# Design review: a minibinder against a Eubacteriales tetratricopeptide repeat protein

A phenylalanine on a loop is the landmark of this site on a tetratricopeptide repeat family protein from Eubacteriales. The nearby target helices offer a mix of nonpolar and charged side chains, which an 82-residue minibinder meets with its helices 1, 3 and 4.

Target sequence: MLSKETRLDSFKLNIRNAVNSLQNNDFNNAKEHILSAIMANFNAAEPHNLFGIYYELQGNLGLARKHYRASICLNQTLECANRNLERVCMLKYVCSQEYIDYGEL

Starting binder: RRRRRRRRDDEDEERLLRALLALADDDDDADAVREIFALDEEDEEVIAERKKFILKMISKGDPEEFEKFLKRIEEERRRRRR

In silico complex, binder last:
């Protein structure tokens, strides 16, 4: 049904919509868009950074760290996941939207 | 060694393997990841099973959403075959 070109557009749109959803604490929509982005590109690092944020905002730091690490494994140059991972591993960790690195939109 | 990197497909597969190992909880998960990646990826059934496995690993913290997402994908596959 969807062409290759449409899937690439769908990936970027899902990333953008996931970021917006997370910023508005709309976790159901965020999850849907993150999974759809993964389906469009199983090798993409960005959705794992966003899944890390998804779990972090809901207090599951274990899964948050795992997804940030998965994002780093997929793309070492995506510094947002490294910054997020470092932040959630600090002894003085505080969860705040202000400190979360969503990456480039 | 003159080549600085492998073919793109090999590099992508290696990165994905490492990412899934990062998501693994224990040695059994890690073994399952390695087993699914050892299979012949030119086989259509293997490709489909690998995708389902990857989604399952990614969705471990939210199994209900995984079930919903799988249902949607299976419905899509049925529609395309009919």
């Amino acid at each position: 049904m969807l062409s290759k070109e449409t899937r690439l557009d769908s990936f970027k749109l899902n990333i953008r919509n996931a970021v917006n959803s997370l910023q508005n604490n709309d976790f159901n929509n965020a999850k849907e868009h993150i999974l759809s982005a993964i389906m469009a590109n199983f090798n993409a690092a960005e959705p794992h950074n966003l899944f890390g944020i998804y779990y972090e905002l809901q207090g599951n730091l274990g899964l948050a760290r795992k997804h940030y690490r998965a994002s780093i494994c997929l793309n070492q140059t995506l510094e947002c996941a490294n910054r997020n991972l470092e932040r959630v591993c600090m002894l003085k960790y505080v969860c705040s939207q202000e400190y979360i690195d969503y990456g480039e939109l | 060694r003159r080549r600085r990197r492998r073919r793109r497909d090999d590099e992508d597969e290696e990165r994905l393997l490492r990412a899934l190992l990062a998501l693994a909880d224990d040695d059994d998960d890690a073994d399952a990841v390695r087993e699914i990646f050892a299979l012949d990826e030119e086989d259509e059934e293997v490709i489909a099973e690998r995708k389902k496995f990857i989604l399952k690993m990614i969705s471990k913290g939210d199994p209900e959403e995984f079930e919903k997402f799988l249902k949607r994908i299976e419905e899509e596959r049925r529609r395309r075959r009919r």

All structures and binding effects described here come from computation rather than experiment. Every mutation is on the binder and is made in the current lead, initially the starting sequence.

## Leu16Lys, Ala19Val and Lys51Ser

Together, Leu16Lys, Ala19Val and Lys51Ser are predicted to be strongly affinity-reducing. In the starting binder, Leu16 and Ala19 of helix 1 rest on target Leu74, with Ala19 also against target Ala70, while Lys51 of helix 3 lies along target Phe42. The variant cannot be placed reliably. Added charge or bulk against a nonpolar patch could explain this, but no mutation is isolated, and none is kept.

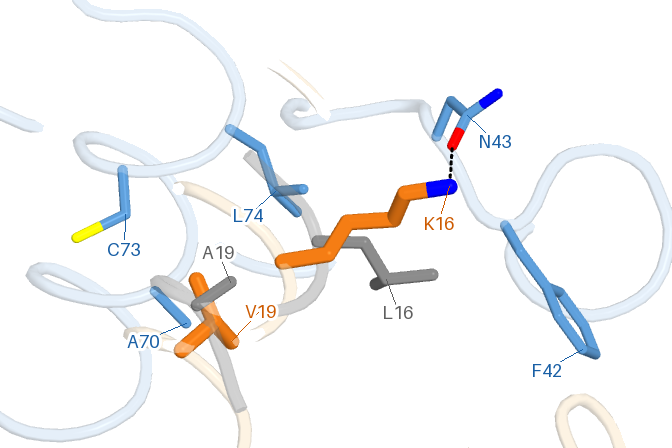
Ala19Val and Leu16Lys, with old side chains in gray, new ones in orange, and target residues including Ala70, Cys73 and Leu74 in blue. The close-ups each come from a single predicted structure, whose polar contacts are dashed; the text counts only contacts that most of the models share.

## Phe69Tyr

With Phe69Tyr in place, the modelled binder appears to match the current lead. This helix 4 ring stays against target Leu35 and Met39 but leaves target Ser36. The added hydroxyl seems tolerated without offering an advantage, so Phe69 stays.

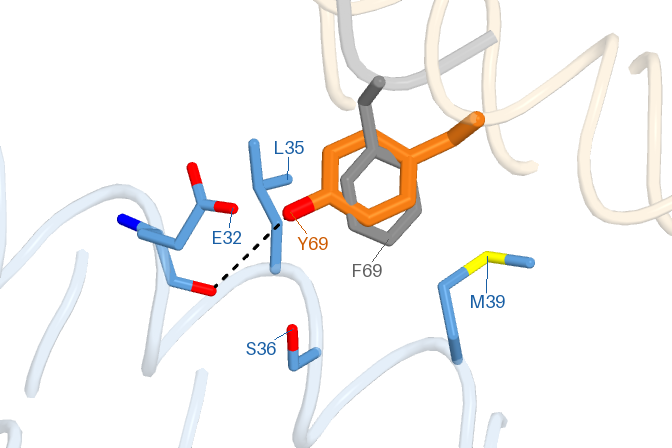
Phe69Tyr beside target Glu32, Leu35, Ser36 and Met39.

## Asp12Asn and Ile58Ala

Asp12Asn with Ile58Ala reduces predicted target engagement relative to the current lead. Binder position 12 touches target Asn43 either way. On helix 3, Ile58 reaches target Ile38, His48 and Phe51, whereas alanine retains only Phe51, although binder Ser59 gains target Leu35. Lost nonpolar packing is a plausible cause, but the charge removed at position 12 may also matter. The pair is dropped.

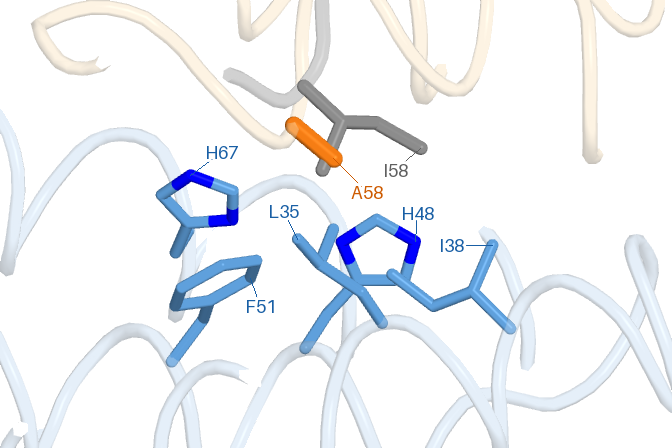
Ile58Ala with target Leu35, Ile38, His48 and Phe51.

## Leu55Met

With Leu55Met in place, computed binding is stronger than for the current lead. Both side chains extend from helix 3 onto target Met39 and Phe42. Helix 4 adjusts: binder Arg72 trades its salt bridge with target Glu32 for contact with Met39, and binder Phe69 leaves target Leu35 and Ser36. Flexible, unbranched methionine may fit this nonpolar surface more comfortably than leucine. This design becomes the current lead.

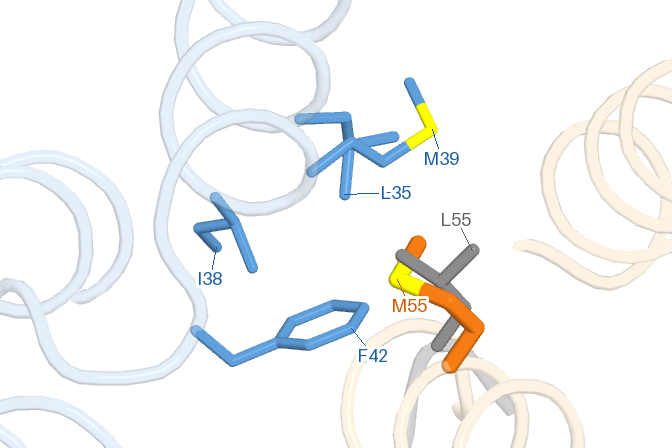
Leu55Met with target Leu35, Ile38, Met39 and Phe42.

## Ile54Leu

The prediction for Ile54Leu is lower affinity. Either isomer lies against target Phe42, but the surroundings shift. Binder Met55, Ile58 and Phe69 gain target Leu35, while Ile58 loses target His48 and binder Asp62 loses its packing and salt bridge with target Lys31. Moving the side chain's branch point may alter how helix 3 sits. Ile54 is retained.

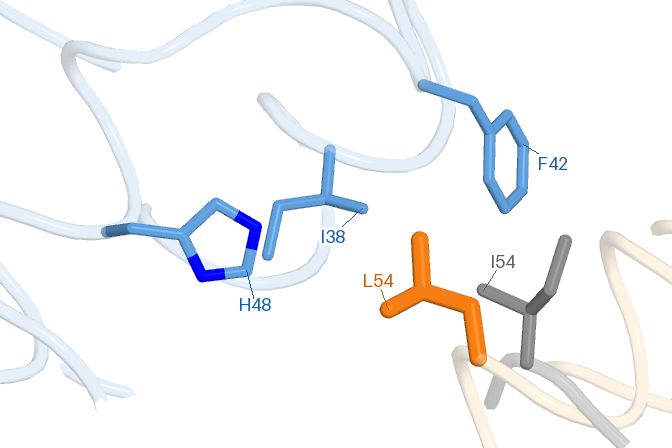
Ile54Leu beside target Ile38, Phe42 and His48.

## Ala19Val and Glu65Asn

Carrying Ala19Val and Glu65Asn, the binder is expected to fall far short of the current lead. Beforehand, Ala19 meets target Ala70 and Leu74, and Glu65 of helix 4 meets target Lys31 and Leu35. Afterwards, no dependable binding geometry emerges. A second large loss involving Val19 suggests that space there is tight, though other mutations accompany it each time. Neither change is kept.

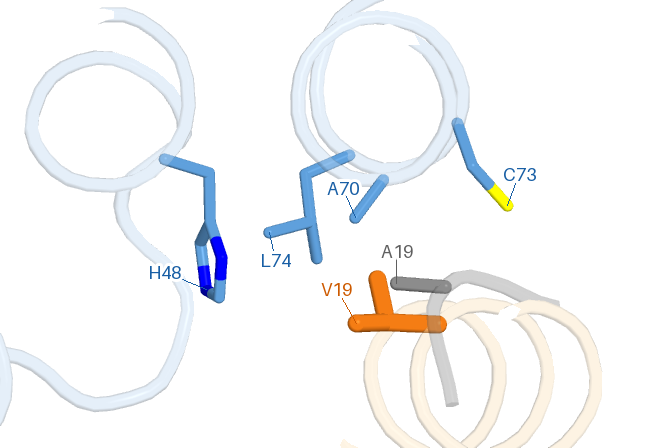
Ala19Val with target His48, Ala70, Cys73 and Leu74.

## Leu23Gln

Leu23Gln sharply reduces modelled target engagement. Leu23, at the end of binder helix 1, lies across target Lys66, His67 and Ala70, while the glutamine variant has no convincing placement. A polar amide probably substitutes poorly for leucine here, since it must shed water without any assurance of a hydrogen bond in return. The current lead stands.

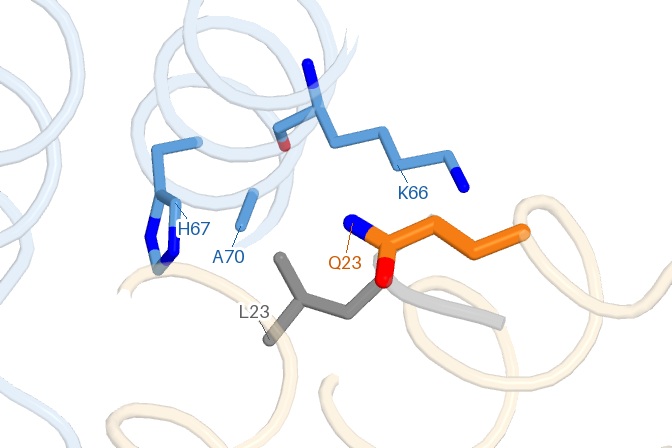
Leu23Gln, overlaid on the earlier design's pose, with target Lys66, His67 and Ala70.

## Leu23Met, Glu65Asp and Phe69Leu

With Leu23Met, Glu65Asp and Phe69Leu in place, predicted binding is much weaker than for the current lead. Met23 keeps target His67 and Ala70 but loses Lys66. Asp65 adds a salt bridge to target Lys31, and Leu69 touches target Leu35 as well as Met39.

Elsewhere, binder Ala22 and Asp62 stop packing against target Arg69 and Lys31, respectively, and binder Arg72 exchanges target Met39 for a hydrogen bond to Ser36. These mixed changes do not explain so large a loss. The set is discarded.

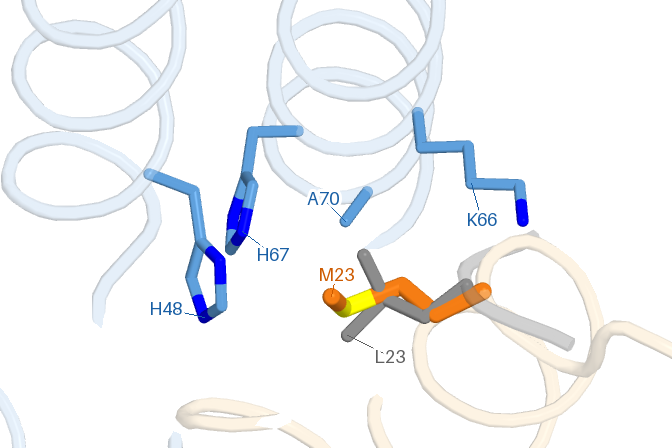
Leu23Met with target His48, Lys66, His67 and Ala70.

## Ile58Arg and Arg72His

Ile58Arg with Arg72His is computed to be strongly affinity-reducing. In the current lead, Ile58 nestles against target Ile38, His48 and Phe51, and Arg72 leans on target Met39. The variant's position on the target is uncertain. Forcing a long, charged side chain into that largely nonpolar cluster is a likely problem, although His72 may contribute. Neither mutation goes forward.

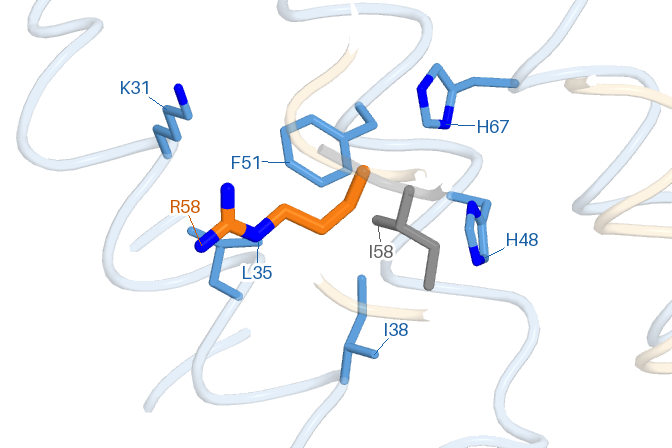
Ile58Arg among target residues including Ile38, His48 and Phe51.

## Leu23Val, Ile58Leu and Ile73Phe

With Leu23Val, Ile58Leu and Ile73Phe, the binder is predicted to outbind the current lead. Val23 keeps only target His67, and Leu58 holds target Ile38 and His48 but not Phe51. On helix 4, Phe73 reaches target Met39, where isoleucine had no consistent contact.

The binder also gains backbone hydrogen bonds from Ala24 to target Lys66 and from Ser59 to target Lys31, and its Met55 reaches target Leu35. Binder Ala22 loses target Arg69, and binder Asp62 loses target Lys31. The nonpolar replacements may let the helices settle differently, but the credit belongs to the set. All three join Met55 in the current lead.

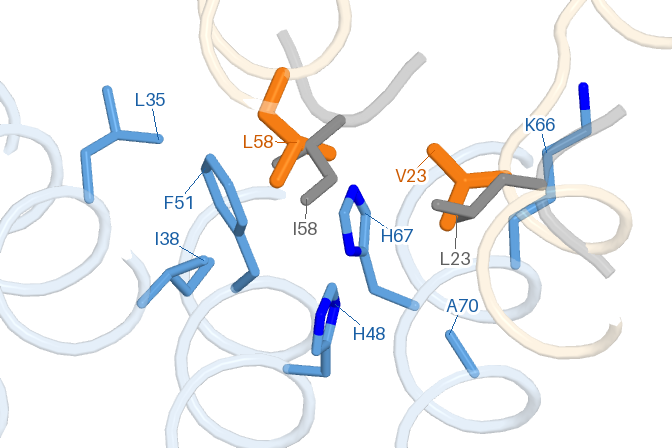
Ile58Leu and Leu23Val with target Ile38, His48, Phe51, Lys66 and His67.

## Met57Ile

The computed effect of Met57Ile is a steep drop in target engagement. Neither side chain at this helix 3 position touches the target consistently, and the only contact lost is binder Ser59's backbone hydrogen bond to target Lys31. That hardly explains the size of the drop; beta branching might disturb the binder's own packing. Met57 stays.

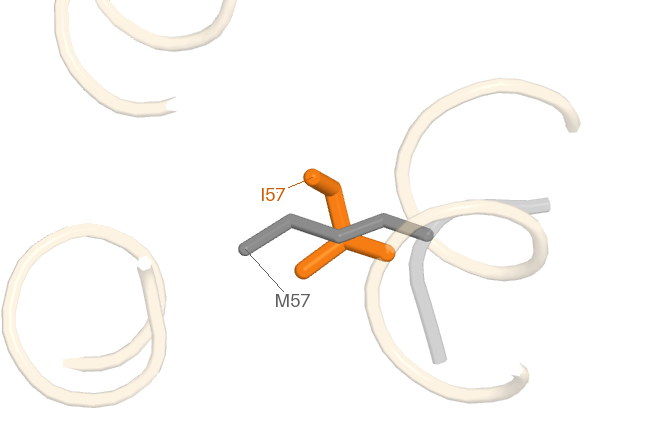
Close-up of Met57Ile on the binder.

## Ala24Glu

With Ala24Glu in place, binding is expected to be far weaker than for the current lead. Ala24, in the loop after binder helix 1, makes a backbone hydrogen bond to target Lys66. Although glutamate could in principle pair with lysine, the variant yields no trustworthy complex. Extra bulk and charge in this already acidic loop may distort its backbone. Alanine is retained.

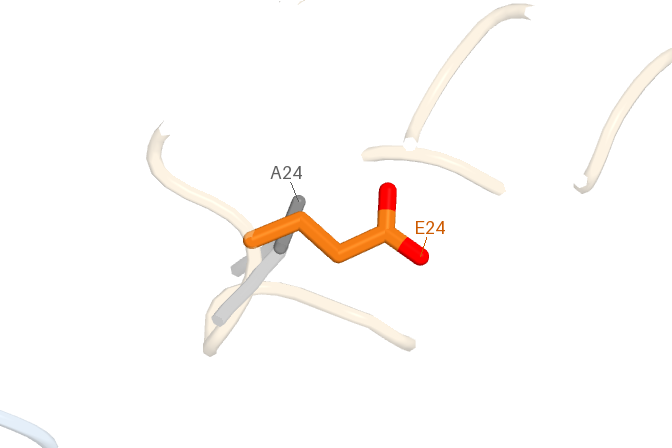
Close-up of Ala24Glu on the binder.

## Met55Arg

Met55Arg is predicted to be severely affinity-reducing. Binder Met55 spans target Leu35, Met39 and Phe42, and with arginine the bound arrangement becomes unclear. Arginine is also long and flexible, so its charge is the likely mismatch on a surface that accepts leucine and methionine. The current lead is unchanged.

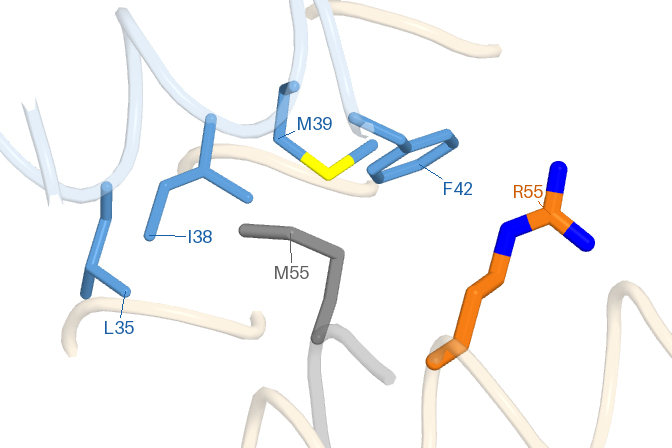
Met55Arg with target Leu35, Ile38, Met39 and Phe42.

## Ser59Thr and Glu76Gln

With Ser59Thr and Glu76Gln in place, the modelled binder appears to outbind the current lead. On helix 3, Thr59 rests against target Leu35 in place of serine's backbone hydrogen bond to target Lys31, and neighboring Leu58 gains target Leu35 and Phe51. Binder Glu76 only grazes target Arg7 and Met39, and Gln76 just brushes Met39. Threonine's methyl group may extend the nonpolar interface, though removing the charge at position 76 could also help. Both are carried forward.

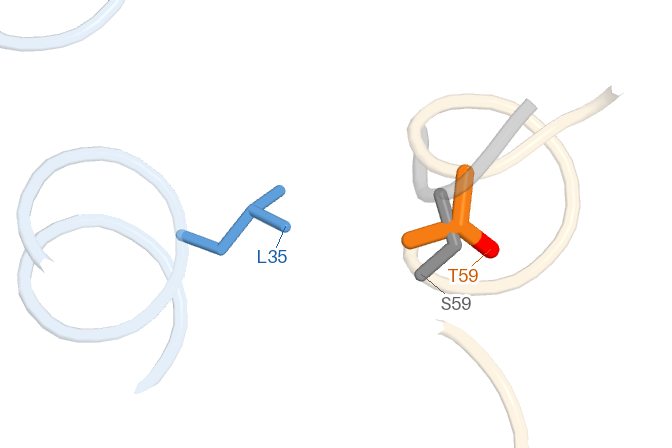
Ser59Thr beside target Leu35.

## Ala19Pro, Ile54Tyr and Phe69His

Ala19Pro, Ile54Tyr and Phe69His together greatly reduce predicted target engagement. In the current lead, Ala19 meets target Ala70 and Leu74, Ile54 meets target Phe42, and Phe69 covers target Glu32, Leu35, Ser36 and Met39. The variant finds no well-defined fit. Proline could kink helix 1, tyrosine could crowd Phe42, and histidine offers less nonpolar surface, but these effects cannot be separated. None is adopted.

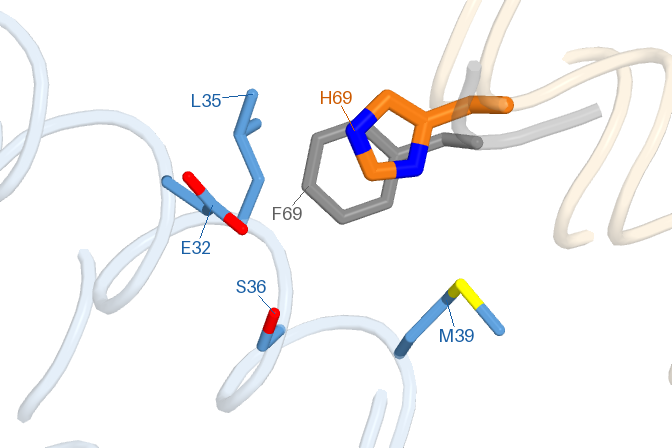
Phe69His, overlaid on the earlier design's pose, with target Glu32, Leu35, Ser36 and Met39.

## Arg6Thr

With Arg6Thr in place, computed binding is about the same as for the current lead. This position lies early in binder helix 1 and makes no lasting target contact with either side chain, which fits the neutral result. Arg6 stays.

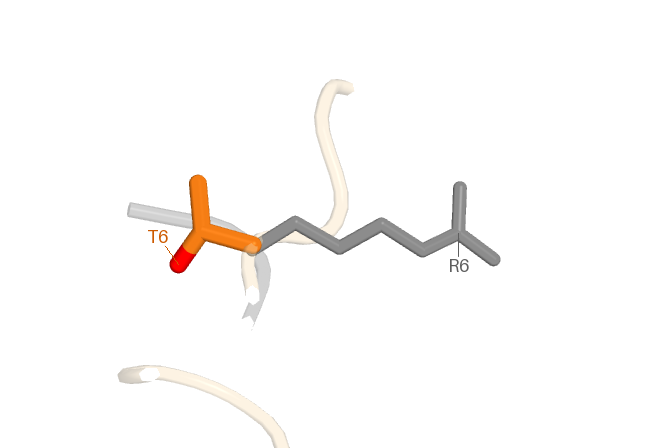
Close-up of Arg6Thr on the binder.

## The resulting binder and the target's preferences

The best design overall combines Leu23Val, Leu55Met, Ile58Leu, Ser59Thr, Ile73Phe and Glu76Gln. It is predicted to bind far better than the starting binder, with a confidently modelled interface.

Final sequence: RRRRRRRRDDEDEERLLRALLAVADDDDDADAVREIFALDEEDEEVIAERKKFIMKMLTKGDPEEFEKFLKRFEEQRRRRRR

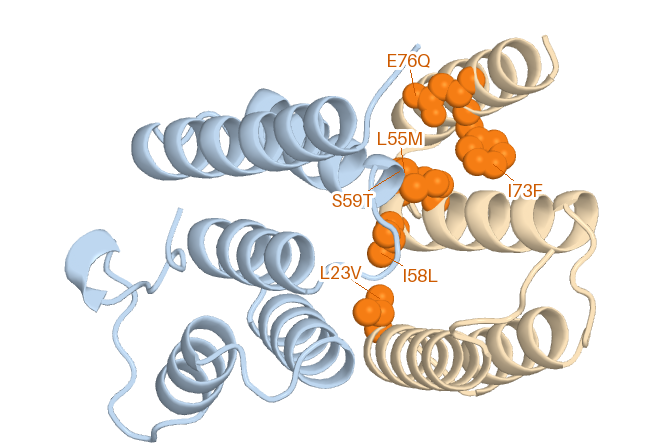
The whole final complex, with the target in pale blue, the binder in pale orange and side chains that differ from the start as orange spheres.

The predictions favor a nonpolar face on binder helix 3 covering target Leu35, Ile38, Met39, Phe42 and Phe51. Single mutations support isoleucine over leucine at binder position 54, and methionine over leucine or arginine at 55. Binder Leu58 and Thr59 complete this face, though their support comes from combined changes. On helix 4, Phe69 covers target Leu35 and Met39, with tyrosine comparable in the starting binder. At the polar margin, binder Lys68 pairs with target Glu32, and binder Arg72 hydrogen-bonds to target Ser36.

On helix 1, the models favor keeping Leu16 and a small Ala19 against target Leu74, with an aliphatic residue such as valine at position 23 against target His67. The following binder loop holds target Lys66 through Ala24's backbone hydrogen bond and Asp25's salt bridge.

The clearest predicted liabilities on the binder are glutamine at 23, glutamate at 24, arginine at 55 and isoleucine at 57, even though that position makes no consistent target contact. Combined mutations also argue, less directly, against valine or proline at 19 and alanine or arginine at 58.